Designing a nanobody against a CARD domain-containing protein

The target is a CARD domain-containing protein from Hyloidea, possibly a single domain of it: MADKLEDIRPELVKCCSEALILELLDDLRRQKILSKLEVESITQASTLRAEKCRQLINTVIGKGNYSCNVLLQKIREKDPALSENLGLTV

The starting nanobody, numbered sequentially along its chain, is: QVQLQESGGGLVQAGGSLRLSCAASGRTFSISRMGWFRKAPGKEREFVAAIRASDGSTYYADSVKGRFAFSRDNAKNTVYLQMNSLKPEDTAVYYCVALVRNEDGSGDVDDEEYWGQGTQVTVSS

Co-folded model of the target and the binder:
Amino acid sequence: MADKLEDIRPELVKCCSEALILELLDDLRRQKILSKLEVESITQASTLRAEKCRQLINTVIGKGNYSCNVLLQKIREKDPALSENLGLTV
Amino acid sequence: QVQLQESGGGLVQAGGSLRLSCAASGRTFSISRMGWFRKAPGKEREFVAAIRASDGSTYYADSVKGRFAFSRDNAKNTVYLQMNSLKPEDTAVYYCVALVRNEDGSGDVDDEEYWGQGTQVTVSS
């Protein structure tokens, strides 16, 4: 699933709203996929939505396939229209 | 466990430079990320910079981009923060932090945080 996330990264970065990024960060923090420090680094490093999205994706890829699957599932749950455009729907 | 020791802080005039060092010891092969945070009196702690161990990529808070440069020496398990064009607003205690990947066999990935004791940076006007 890291391969899938890498494949869709350019389009996800282009299309993922700041509201969606913040919801994903909250959920991934709650599930302990991301540490509090990782969430802070993603939100504080740049004001640019696209850079926050890149850093979110890159951080999750670095955590392995389980974490990537969780991120992809959360995207399907939170933004079904984006998920369909990215080919993530079953 | 991982122990972190910061050094290189001090007093410097605005416009000046300092280089902070953070030496890691212990189970350093498990470190997934290292970074710097800072805490000024009366303020919440603030992210400064980080480096990802897996690919060596660095990233910075917008407030320090172009002025600070983060680097590492893997042979010495040491990271550096080169701080240039320092401003009074950079005055803070700077903390090195390390995230150690903690896999418990179920796929749960909750990195442990290790902090140094901090080093004071004071920038006078």

All structures here, and all verdicts on whether a mutation helps, harms or spares binding, are computed rather than measured.

1. How does p.Arg33Met, in the binder's CDR1, change predicted binding? It boosts binding greatly. The starting nanobody has no reliably modelled position on the target, whereas this candidate settles with Met33 against target Leu37, a helix residue. A flexible, nonpolar side chain probably suits that leucine better than a charged arginine does. This becomes the best design so far.

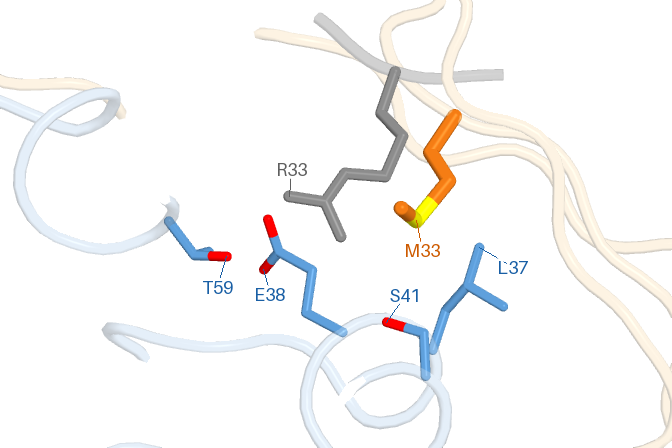
The p.Arg33Met site, with the old side chain gray, the new one orange, and target Leu37, Glu38, Ser41 and Thr59 blue. The close-ups each come from a single predicted structure, whose polar contacts are dashed; the text goes by what most predictions agree on, which may be fewer bonds.

2. Is predicted binding increased, decreased or unchanged by p.Tyr59Leu in CDR2 with p.Leu99Tyr and p.Glu113Arg in CDR3? Sharply decreased. Beforehand, binder Tyr59 rests on target Ser41 and Ala45, binder Leu99 on target Ser35 and Glu38, and binder Glu113 hydrogen-bonds to the target backbone at Lys36 and Leu37. Afterwards, no convincing complex forms. Reversing the charge at 113 could disrupt those bonds, but any of the mutations may be responsible, and none is kept.

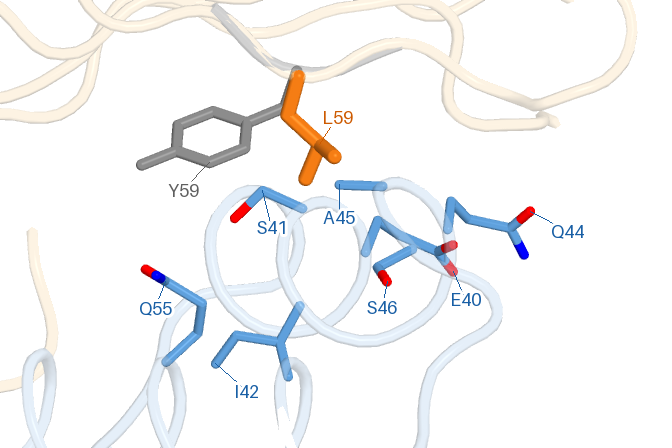
The p.Tyr59Leu site, laid onto the earlier pose near target Ser41, Ala45 and Gln55.

3. What does p.Ser57Leu, in CDR2, do to recognition of the target? Predicted recognition looks essentially the same. Neither side chain keeps a steady contact, so the added nonpolar surface apparently goes unused. Elsewhere, binder Arg101 comes close to target Lys63, another positive charge. The best design so far keeps Ser57.

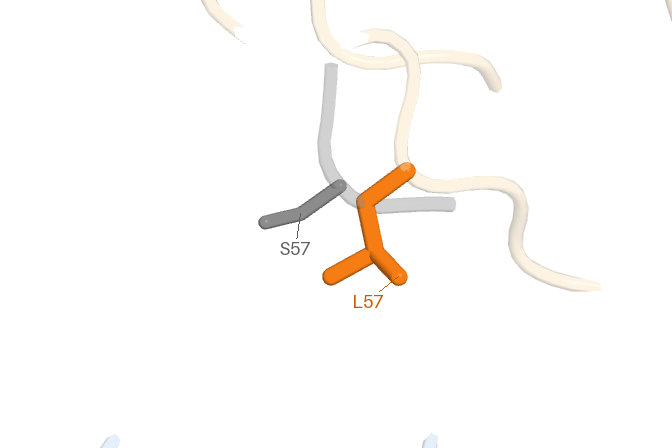
The p.Ser57Leu site, with no target residue near enough to be drawn.

4. True or false: p.Gly35Val in CDR1 with p.Arg101Ser in CDR3 costs some predicted binding? False; it stays about level. Binder Val35 presses on target Leu37, which glycine only grazes, while binder Ser101 gives up arginine's faint touch on target Gly62. The nanobody shifts: its Arg45 gains a salt bridge to target Glu40, and its Phe47 leaves Glu40 for target Gln44 and Ala45. However, binder Met33 and Phe37 come away from target Leu37 and Lys36, respectively. Gains and losses seem to cancel, and the candidate is set aside.

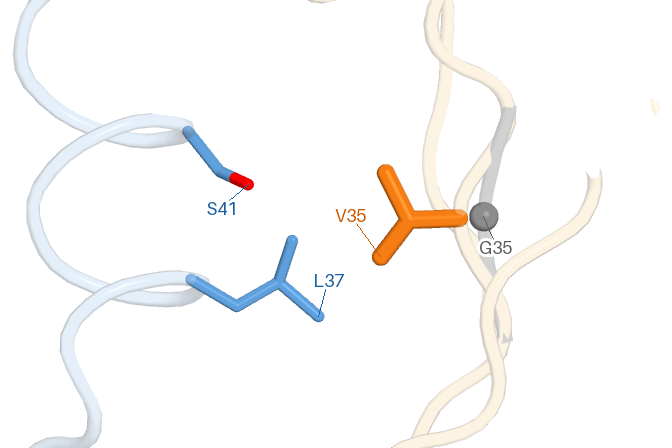
The p.Gly35Val site beside target Leu37 and Ser41, with the old binder laid onto the new pose.

5. Does predicted binding survive p.Met33Val, in CDR1, intact? No, it weakens greatly. Binder Met33 lies against target Leu37, but with valine the nanobody cannot be placed reliably. Being nonpolar is evidently not enough: short, branched valine may lack methionine's reach and flexibility. Met33 stays.

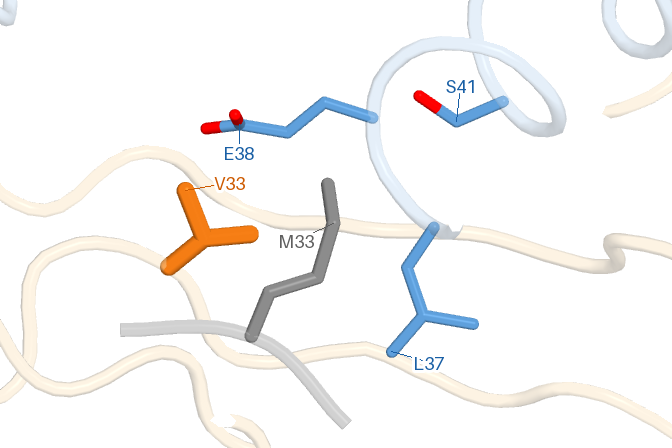
The p.Met33Val site with target Leu37, Glu38 and Ser41.

6. How do p.Gly35Pro, p.Tyr59Lys and p.Leu99Phe, one in each CDR, change predicted binding? They erode it severely. The original residues meet the target at Leu37 (lightly), at Ser41 and Ala45, and at Ser35 and Glu38, respectively; the candidate has no dependable pose. Proline might distort the backbone, or phenylalanine crowd the interface, but their effects cannot be separated. All are dropped.

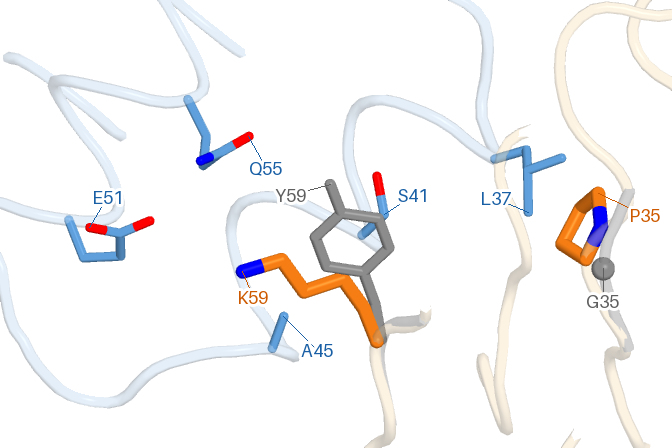
The p.Tyr59Lys and p.Gly35Pro sites, laid onto the earlier pose near target Leu37, Ser41 and Ala45.

7. Does predicted binding rise, fall or hold with p.Met33Val in CDR1 plus p.Glu103Pro and p.Glu113Asp in CDR3? It falls steeply, and the docking becomes uncertain. Binder Glu103 has no stable contact to lose, while a shorter acid at 113 might miss the target backbone at Lys36 and Leu37. Yet Val33 alone causes a large loss in candidate 5, so this says little about its companions. None is carried forward.

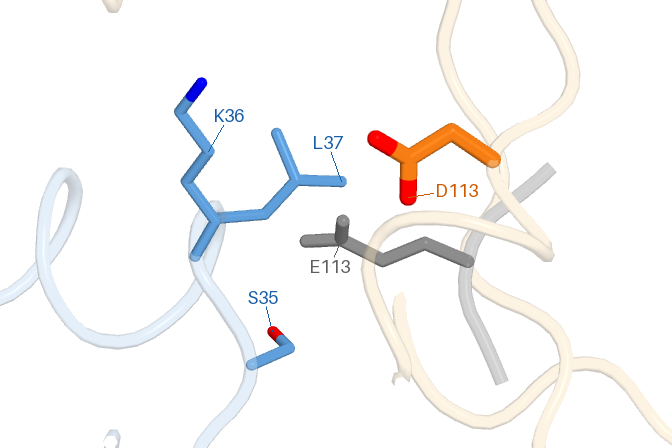
The p.Glu113Asp site with target Ser35, Lys36 and Leu37.

8. How well is the binder expected to recognise its target after p.Asp108Thr, in CDR3? Recognition suffers. Binder Asp108 sits against target Gly64 and Tyr66, whereas threonine merely brushes Tyr66, and neighbouring binder Val109 loses its backbone hydrogen bond with target Lys63. The branched side chain may unsettle this stretch of loop. New contacts, including a hydrogen bond from binder Arg52 to target Thr59, apparently fail to compensate, so Asp108 stays.

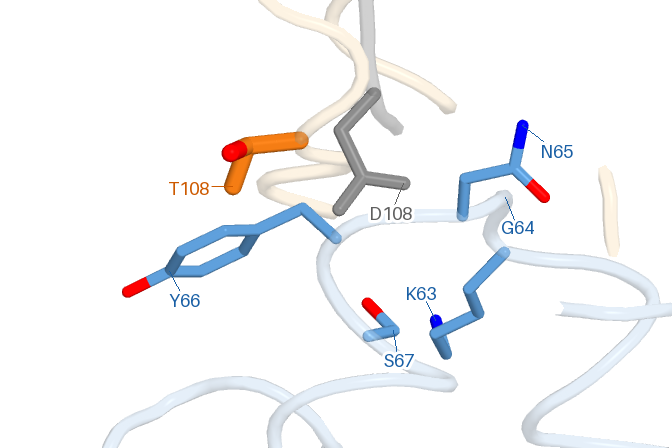
The p.Asp108Thr site with target Lys63, Gly64 and Tyr66.

9. True or false: p.Gly35Arg, p.Arg52Tyr and p.Asp111Asn, one in each CDR, reduce predicted binding? True, by a wide margin. Before the change, binder Gly35 skims target Leu37, binder Arg52 hydrogen-bonds to target Gln55, and binder Asp111 forms a salt bridge with target Lys63, though close to the target's acidic Glu38. No trustworthy arrangement remains. Crowding Leu37 and removing polar partners are both plausible causes, and the candidate is discarded.

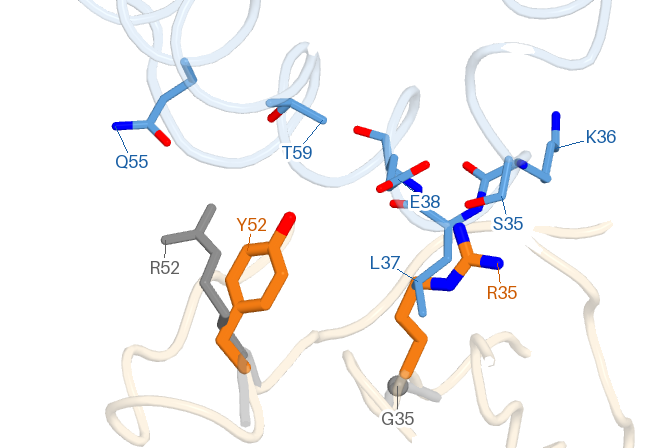
The p.Arg52Tyr and p.Gly35Arg sites, laid onto the earlier pose near target Leu37, Glu38 and Gln55.

10. Does predicted binding come through p.Tyr59Asn, in CDR2, intact? Yes, essentially intact. Binder Tyr59 leans on target Ser41 and Ala45; asparagine keeps the Ala45 contact and hydrogen-bonds to Ser41. An aromatic ring therefore seems dispensable in this pose. With no clear gain, Tyr59 remains.

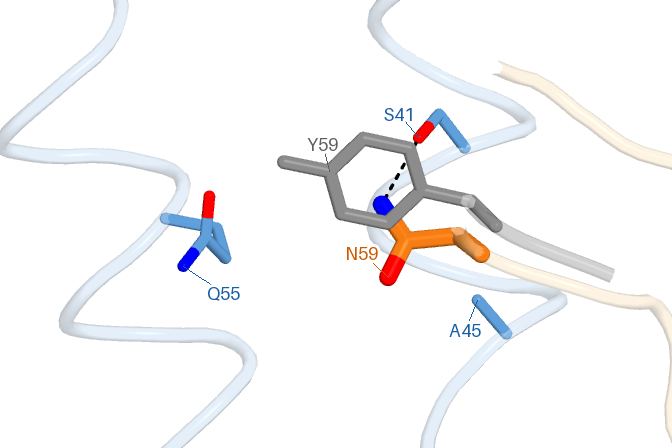
The p.Tyr59Asn site with target Ser41, Ala45 and Gln55.

11. How do p.Ser57Leu and p.Tyr59Lys, both in CDR2, change predicted binding? They boost it. Binder Leu57 still has no steady partner, and binder Lys59 lies on target Ser41 and Ala45 just as tyrosine does. Since Leu57 alone makes little difference in candidate 3, lysine appears to supply the gain, at least alongside Leu57, although the contacts do not explain why. Both join Met33 in the best design so far.

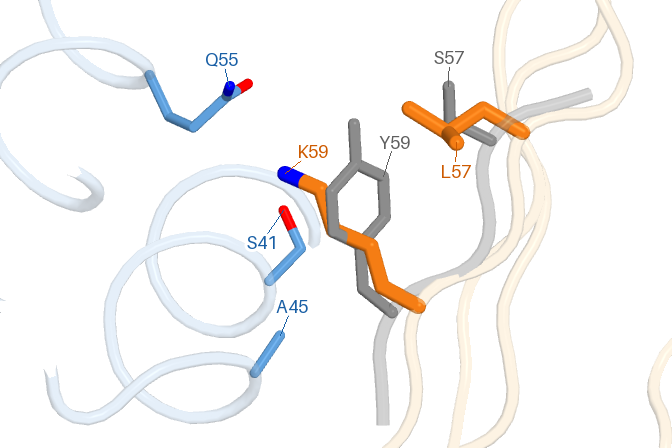
The p.Tyr59Lys and p.Ser57Leu sites with target Ser41, Ala45 and Gln55.

12. Is predicted binding increased, decreased or unchanged by p.Asp110Ser and p.Asp111Glu, in CDR3? Decreased. Binder position 110 has no lasting contact either way, and binder Glu111, like aspartate, pairs with target Lys63 while sitting near negatively charged target Glu38. These unchanged contacts leave the loss unexplained. The pair is not adopted.

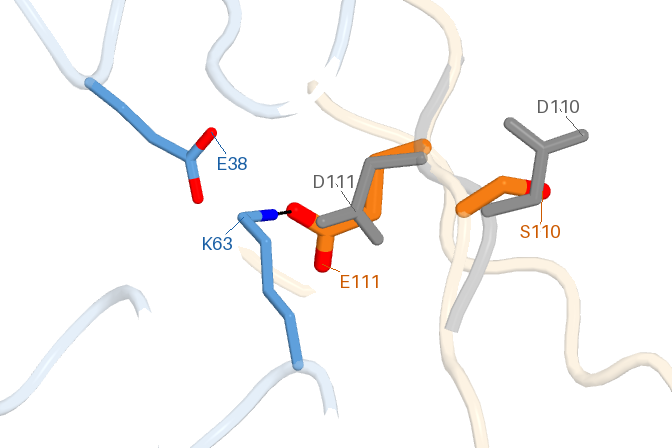
The p.Asp111Glu and p.Asp110Ser sites with target Glu38 and Lys63.

13. What happens to modelled recognition with p.Ala50Thr in CDR2 and p.Asp111Glu in CDR3? It suffers badly. Binder Thr50 loses alanine's light touch on target Leu37 and Ser41, while binder position 111 keeps its charged neighbours. The pose shifts, giving binder Arg45 and Phe47 the same new contacts as in candidate 4, but separating binder Phe37, Phe47 and Lys59 from target Lys36, Glu40 and Ser41, respectively. Threonine's bulk may contribute, though it is never tested alone. The best design so far stands.

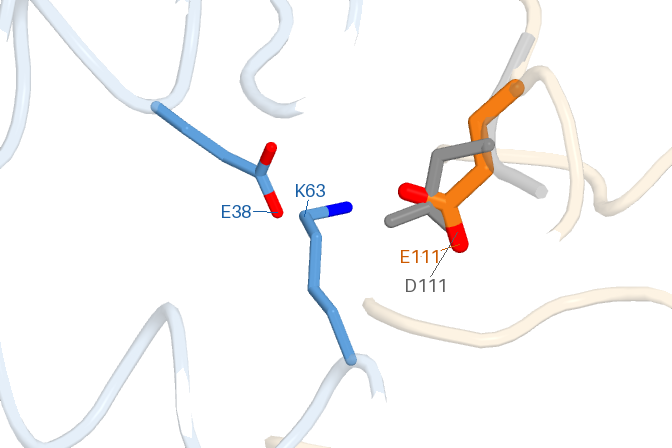
The p.Asp111Glu site with target Glu38 and Lys63.

14. True or false: p.Gly35Ala in CDR1 with p.Glu113Met in CDR3 lowers predicted binding? True, and heavily, leaving no credible pose. Binder Gly35 has only a glancing contact with target Leu37, but binder Glu113 hydrogen-bonds to the target backbone at Lys36 and Leu37, a role that suits methionine poorly. Because candidate 4 tolerates the larger valine at 35, losing glutamate is the likelier cause. Neither mutation is kept.

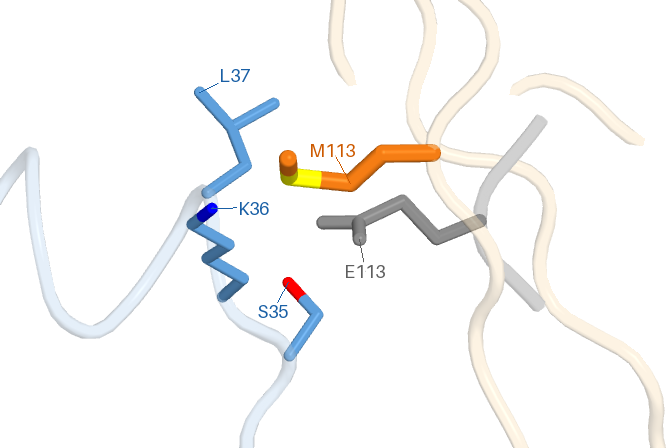
The p.Glu113Met site with target Ser35, Lys36 and Leu37.

15. Does predicted binding survive p.Lys59Tyr in CDR2 with p.Leu99Glu and p.Asp111Glu in CDR3? Yes, and it improves greatly as the pose shifts. Where binder Leu99 rests on target Glu38, glutamate hydrogen-bonds to target Ser35 and the Leu37 backbone. Binder Glu111 leaves target Glu38 and Lys63 for a salt bridge with target Arg29 and a hydrogen bond to the target's Lys36 backbone. The restored Tyr59 keeps target Ser41 and trades target Ala45 for Gln55 and Thr59. Target Glu38 now meets binder Met33 and forms a salt bridge with binder Arg52, although some contacts vanish, including binder Phe37 with target Lys36. Better-matched charges probably help, but no single mutation can take the credit. All enter the best design so far.

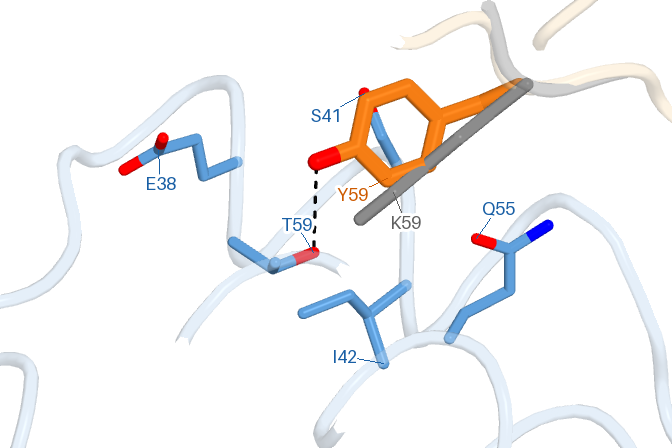
The p.Lys59Tyr site near target Ser41, Gln55 and Thr59, with the old binder laid onto the new pose.

16. How do p.Met34Leu in CDR1 and p.Glu111Ile in CDR3 change predicted binding? They erode it sharply. Binder Ile111 still touches target Ser35 but cannot reproduce glutamate's bonds to target Arg29 and Lys36. Binder position 34 loses a slight contact with target Leu37, and binder Leu57 slips off target Thr59. The missing carboxylate is the likeliest explanation, though it is not isolated. Both mutations are rejected.

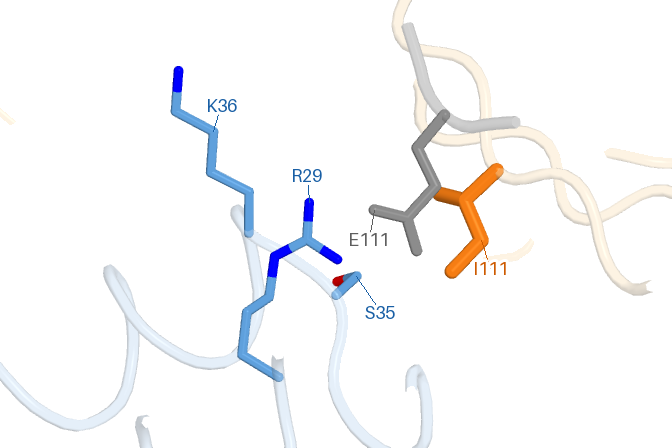
The p.Glu111Ile site with target Arg29, Ser35 and Lys36.

The best design overall is candidate 15, which carries p.Arg33Met, p.Ser57Leu, p.Leu99Glu and p.Asp111Glu and is predicted to bind far better than the start: QVQLQESGGGLVQAGGSLRLSCAASGRTFSISMMGWFRKAPGKEREFVAAIRASDGLTYYADSVKGRFAFSRDNAKNTVYLQMNSLKPEDTAVYYCVAEVRNEDGSGDVDEEEYWGQGTQVTVSS

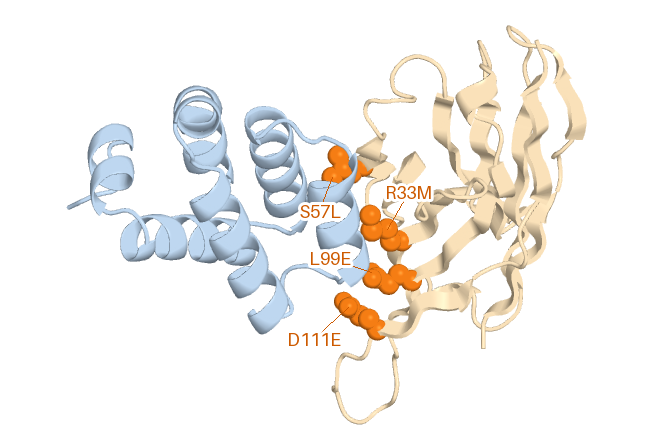
The final complex, with the target pale blue, the binder pale orange and side chains that differ from the start as orange spheres.

The predictions favor a binder that covers target Leu37 with nonpolar side chains and satisfies the polar groups around it. Binder Met33, Phe37 and Val97 provide the cover, with the clearest evidence for a long, flexible, uncharged residue at 33. Glutamates at binder 99 and 111 engage the target from Ser35 to Leu37 and reach its Arg29, while binder Arg52 and Lys65 pair with target Glu38 and Glu51. Binder Phe47, Leu57 and Tyr59 spread aromatic and aliphatic surface over the target's helices, though 59 also accepts asparagine or lysine in the earlier pose.

The predictions disfavor arginine or valine at binder 33 and threonine at 108. Less certainly, because the mutations come in groups, they argue against isoleucine at 111, aromatic residues at 99, and replacing Glu113 while it holds the target backbone. Glu111 is favored only in the company of Glu99 and Tyr59, so those residues are best carried together.